The target is a tick transposon protein from Haemaphysalis longicornis, possibly a single domain of it.

Target sequence: MQTKDNTVTLPTHDQHFSALHDKIDDLENRSRRSNVLFFGVDDNEPSETWDATEGLVREFCASKLGITVDSVARAHRLGRFVRDKKRPIIAMFFNDREIEAILNKGPKLKNTPFSISRDYSLPVREKRRKLAHFKKSVAKEGDRCRLVFTKLFVNHDIYVWDTENECAVRLNSRDNVHAALTPASDTGE

Starting binder: MSKADIELFESIVDKVERLRSKGQYINAREEVKKLQKLIKENGEGPLSPLLERLEDIIENFIFFAAR

In silico complex, binder last:
């Protein structure tokens, strides 16, 4: 949701800086779009090569997800090797459809020690966490719920996270259809 | 940090996005270097963390293009 705040609370300088943060964050998430994170994959070799990690990703996708992957560009562990810890694998794929296929199989991992996720920037991960918690307060048995990037869909309702006010804000098709985004508030300093 | 500094940074980010969308990742990195020089000449400030993120972003795109 876009609003203008014209002079009373914050200088336009802060609004410009916030907008710049959002642009950088958008670019960051675009740069991360080709990555998938894999959790719980055994991690026993301090000297594991990137080629070996790619093999683990291919094997994981085939054996756990039923997918033969074809577009892995790179794969490697995140962080320093620690005995008895399973470092996440970050894997980049050239093919967006392959990424979507992998992620759609995520529910197959329920009740296993494995999980997968998209690679998001920290601000996006925070919003997603907040919306996932909010979902618990509004979703009922039988509701269709999806969290897509920073939008939570609960049946016909769309929610986004308002970081400034620390709350979920409902956007619905009525707001999207008849109201163009309201003009930005006056940006005077 | 001045309004002019924010506007310059923003204009370069917009140009970086346009170059990225055309697959011109090396040219996008050259634009980011203009910000590196500006910040080096003016010293550390609130824009320095944003530059660091932008540098990482561009190197990720370059890696993607090289594969």

All structures and binding effects here are model predictions, so experiments might tell a different story.

The first mutant was F64Y, near the end of the binder's third helix, where the phenylalanine lay against target residues S34, M92 and F94. The predicted effect was neutral, and the starting design remained the parent. Tyrosine stayed on S34 and M92 but lost F94, and its added hydroxyl apparently brought no advantage.

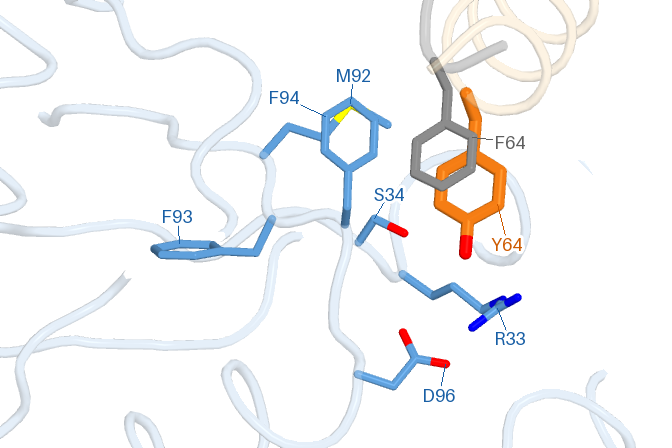
Binder mutation F64Y near target S34, M92 and F94, with the old side chain in gray, the new one in orange and target residues in blue. Only one of the repeated predictions is pictured each time, with dashes for its possible hydrogen bonds; some don't hold up in repeat predictions, and the text doesn't count them.

Next came I6F and R20L, both in the first helix. I6 touched the target's H13 and H16, while R20 sat close to another positive charge, target R30. The predicted effect was positive, and this mutant became the parent. The new phenylalanine met target H13 and F17, and the leucine reached target L27. Added aromatic packing and relief of charge repulsion are both plausible reasons, though neither mutation was tested alone.

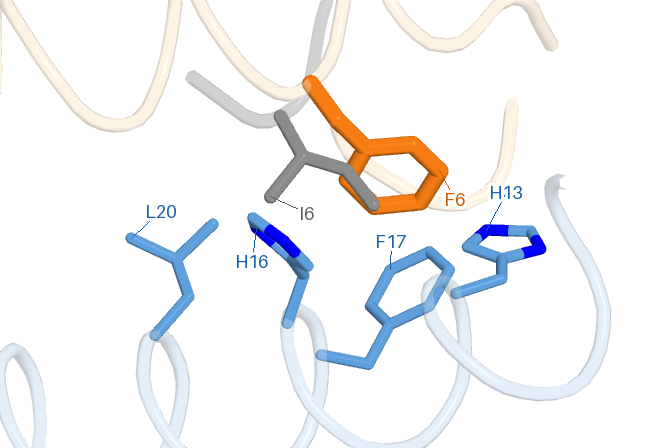
Binder mutation I6F with target H13, H16, F17 and L20.

F64K put a flexible, charged side chain in place of the ring resting on target S34, M92 and F94. This had a positive predicted effect and was carried forward. Lysine kept touching S34 and F94, hydrogen-bonded to S34 and formed a salt bridge with target D96. It probably suits the site because its carbon chain can pack while its amino group reaches polar partners.

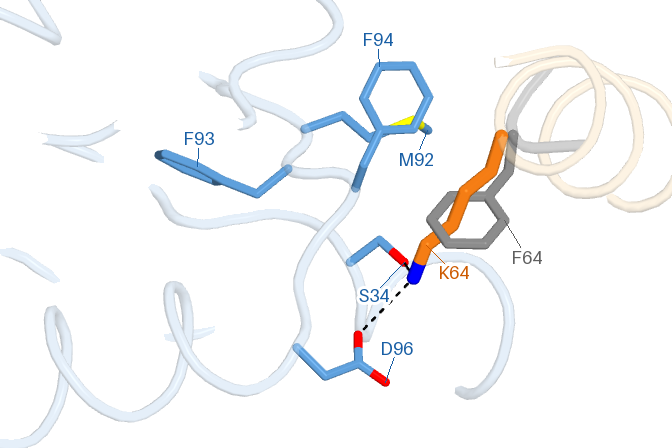
Binder mutation F64K with target S34, M92, F94 and D96.

R53K and R67K were then tried together. In the third helix, R53 hydrogen-bonded to target H21, lay against I24 and formed salt bridges with D25 and E28, while the binder's terminal R67 rested on target F94. The predicted effect was negligible, so the parent stayed. K53 held only the bridge to E28, and K67 still touched F94. Binder S21 also gained a hydrogen bond to target R30, which may have offset some of the loss.

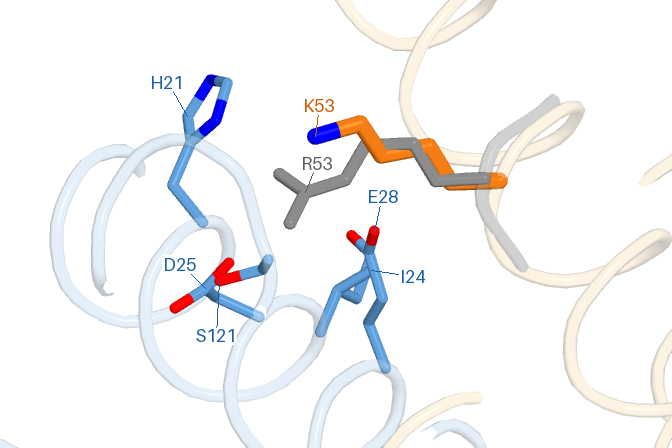
Binder mutation R53K with target H21, I24, D25 and E28.

At the end of the third helix, F63I was paired with A66S. F63 covered target A73, R74 and M92, whereas A66 had no lasting contact. The pair's predicted effect was positive, making it the new parent. Isoleucine retained R74 and M92, and serine just grazed target F94. Nearby, binder E59 formed a salt bridge with R74, N60 settled against M92, and K64 hydrogen-bonded to the backbone of target F93. The smaller residue at 63 may have let the helix sit more snugly, but the serine's share is unknown.

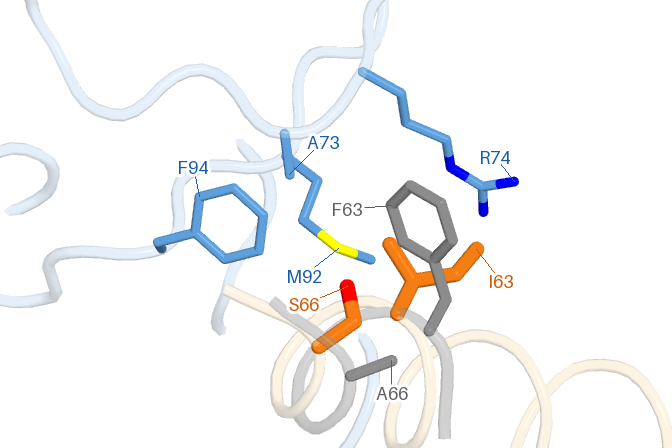
Binder mutations F63I and A66S with target A73, R74, M92 and F94.

The following mutant combined R53I and I57V, midway along the third helix. R53 touched target I24 and paired with D25 and E28, and I57 lay across target L27, E28 and S31. With a neutral predicted effect, it was not adopted. Valine kept the contacts at 57, while I53 leaned on I24 and E28 without salt bridges. Nonpolar packing may be able to stand in for charge pairing here.

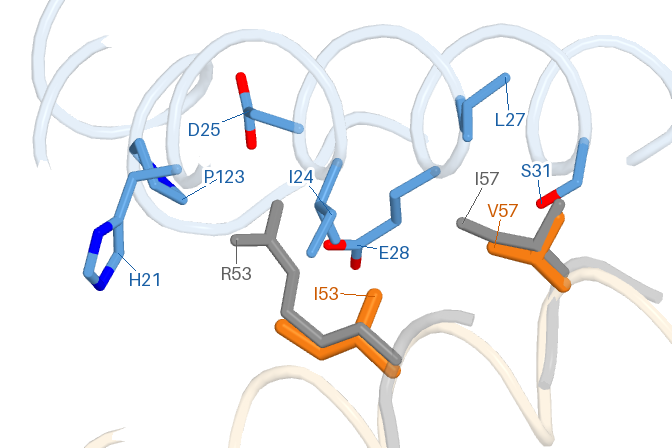
Binder mutations R53I and I57V with target I24, D25, L27, E28 and S31.

K64V replaced the lysine that by now hydrogen-bonded to target S34 and the backbone of F93 and F94, besides pairing with D96. The predicted effect was negative, and the lysine stayed. Valine touched only target M92. Short and nonpolar, it could supply none of those polar interactions, which likely explains the setback.

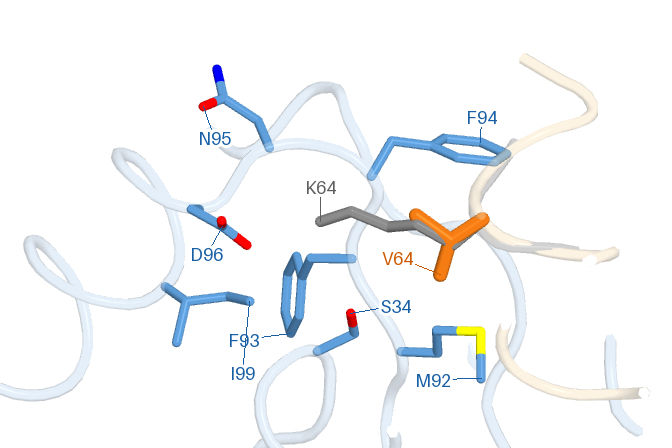
Binder mutation K64V with target S34, M92, F93, F94 and D96.

R53A came with I58L, also in the third helix. R53 had its contacts with target I24, D25 and E28, while I58 made no consistent contact. Together they had a negative predicted effect and were dropped. Alanine only brushed I24, and L58 stayed off the target. Since the mutants with lysine or isoleucine at 53 held up, alanine may offer too little of either charge or bulk, although I58L could also have disturbed the binder's own packing.

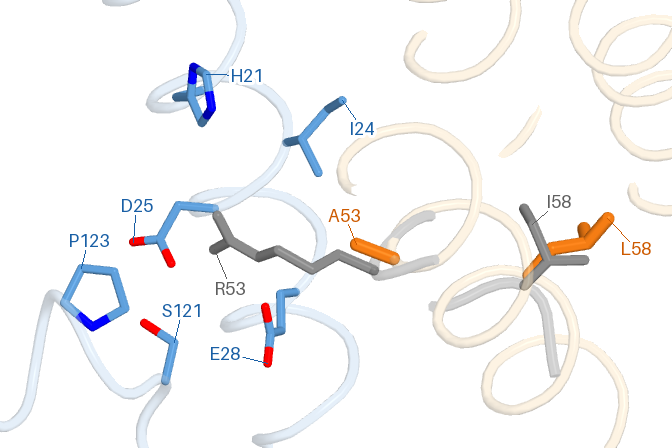
Binder mutation R53A with target H21, I24, D25 and E28.

Another mutant joined K3L in the first helix with L50F in the third. K3 skimmed target H13, and L50 sat against target L20, H21 and I24. The predicted effect was neither positive nor negative, leaving the parent in place. L3 made no steady contact, while F50 kept the leucine's partners and added target F17. The patch seems to have room for a ring without clearly rewarding one.

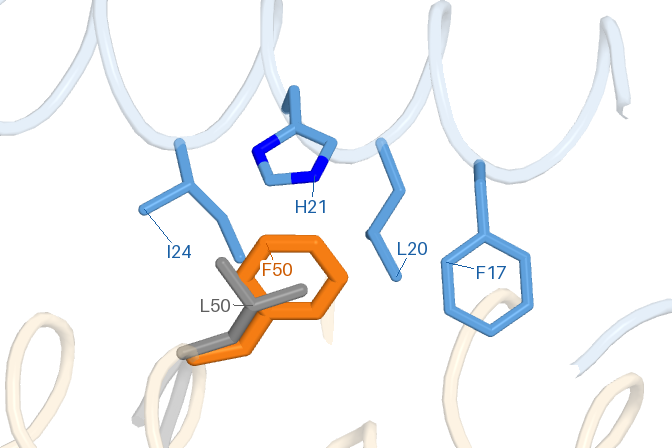
Binder mutation L50F with target F17, L20, H21 and I24.

F61L and R67D altered the third helix and the binder's tip, where F61 lay on target R30 and S31 and R67 on target F94. Here the predicted effect was negative, and neither was kept. Leucine held S31 but lost R30, and aspartate still touched F94. An aromatic face can pack well against arginine, so losing the ring may have mattered. So might adding a negative charge near the stretch carrying target D96.

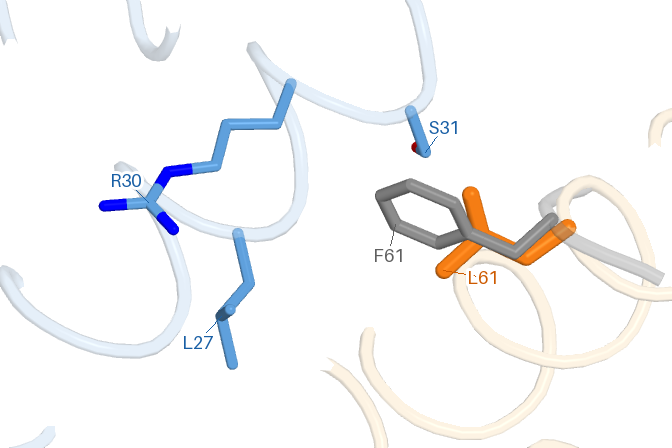
Binder mutation F61L with target L27, R30 and S31.

L47M changed a leucine at the start of the third helix that touched target F17. Its predicted effect was neutral, and the parent was retained. Methionine left F17 and only grazed target L20. Small gains elsewhere, including binder E10 against target H16, may have compensated.

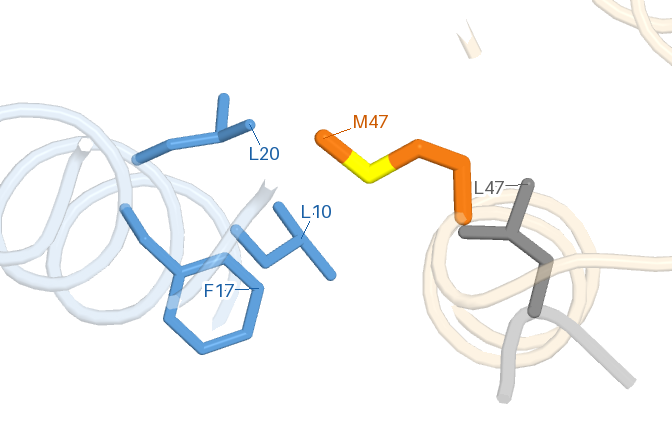
Binder mutation L47M with target L10, F17 and L20.

D14Q and R67Q swapped charged residues for glutamine. D14, in the first helix, formed a salt bridge with target K23, and R67 rested on target F94. The predicted effect was again negligible, so the parent stood. Q14 made only glancing contact with K23, and Q67 stayed on F94. Neither charge looked essential, perhaps because exposed charges are already well satisfied by water.

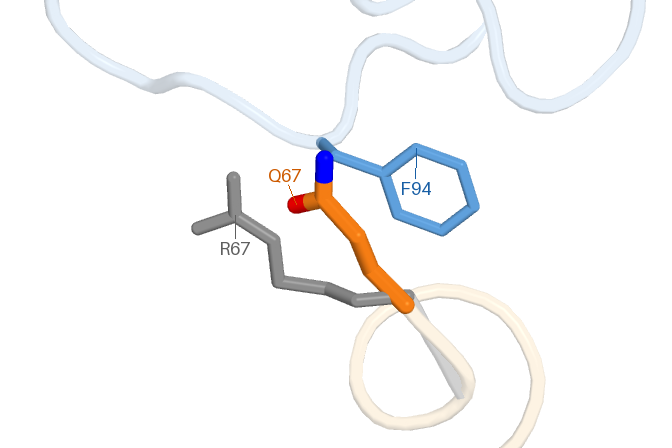
Binder mutation R67Q beside target F94.

E10Y and L54F placed aromatic rings in the first and third helices. E10 lay against target L20, and L54 lightly touched target L27. The predicted effect was large and negative, and the mutant was discarded. Y10 remained on L20 and F54 met target I24, while binder L50 lost its contact with target L20. Crowding is possible, but these modest shifts do not explain so large a drop.

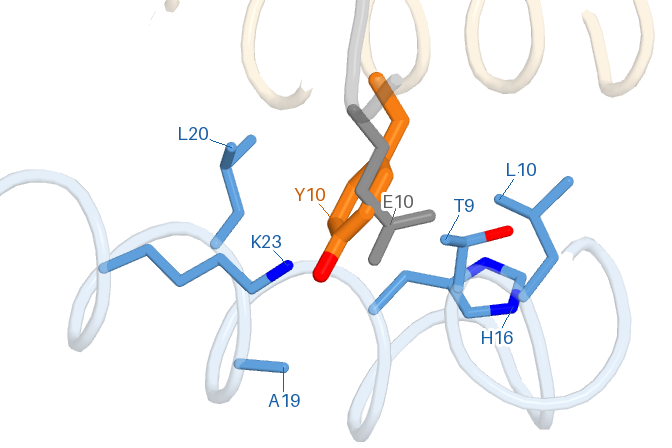
Binder mutation E10Y with target H16, A19, L20 and K23.

I63E introduced an acid where isoleucine rested on target R74 and M92. Its predicted effect was negative, so isoleucine was kept. Glutamate touched both residues but formed no salt bridge with R74, and binder E59 lost its own. That bridge also vanished in some neutral mutants, so the likelier cost was an unpaired charge against nonpolar M92.

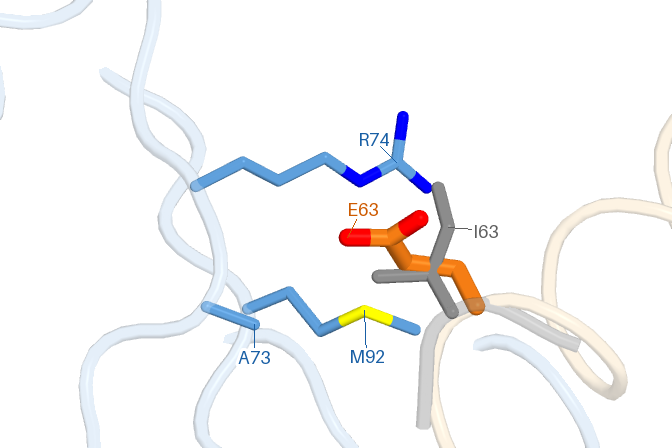
Binder mutation I63E with target A73, R74 and M92.

L50F then returned alongside I57A. L50 contacted target L20, H21 and I24, and I57 spanned target L27, E28 and S31. The predicted effect amounted to no change, and the parent stayed. F50 again added target F17, while alanine barely reached the isoleucine's partners. Either position 57 needs little bulk, or the larger ring made up for it.

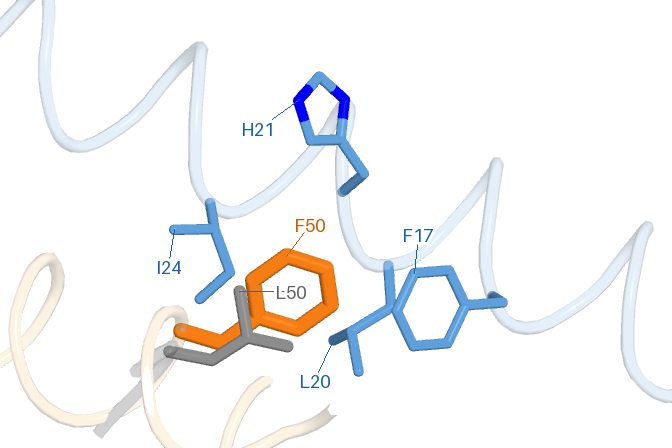
Binder mutation L50F, from the mutant also carrying I57A, with target F17, L20, H21 and I24.

The best design overall carried I6F, R20L, F63I, F64K and A66S. It had a confidently modelled interface and a large positive predicted effect relative to the start.

Final binder: MSKADFELFESIVDKVERLLSKGQYINAREEVKKLQKLIKENGEGPLSPLLERLEDIIENFIIKASR

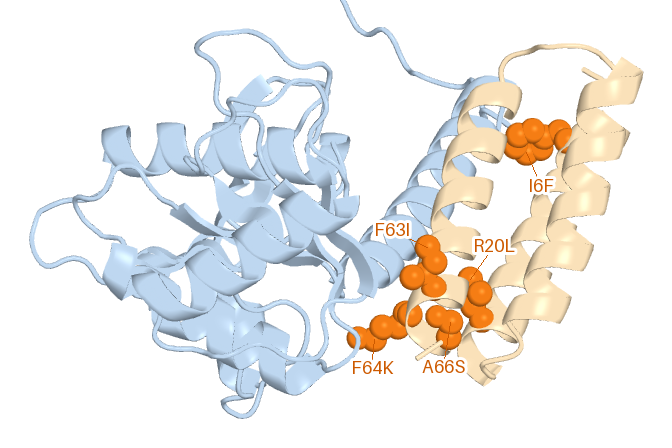
The final complex, with the target in pale blue, the binder in pale orange and side chains that differ from the start as orange spheres.

For this target, the predictions favor a nonpolar face along the helix bearing its F17, L20, I24 and L27, supplied by binder F6, F9, V13, P46, L47, L50 and I57. Beside that face, binder D14 and E17 pair with target K23, and R53 with target D25 and E28. The charges at 14 and 53 appear replaceable, though 53 seems to need either charge or bulk. Near target R30, the favored design has an uncharged residue at binder position 20 and a ring at 61.

At the other end, the predictions favor a nonpolar residue such as isoleucine at 63, against target R74 and M92. The clearest preference is for lysine at 64, reaching target S34, D96 and the nearby backbone. They argue against valine at 64 and glutamate at 63, and against the combinations R53A with I58L, F61L with R67D and, most strongly, E10Y with L54F.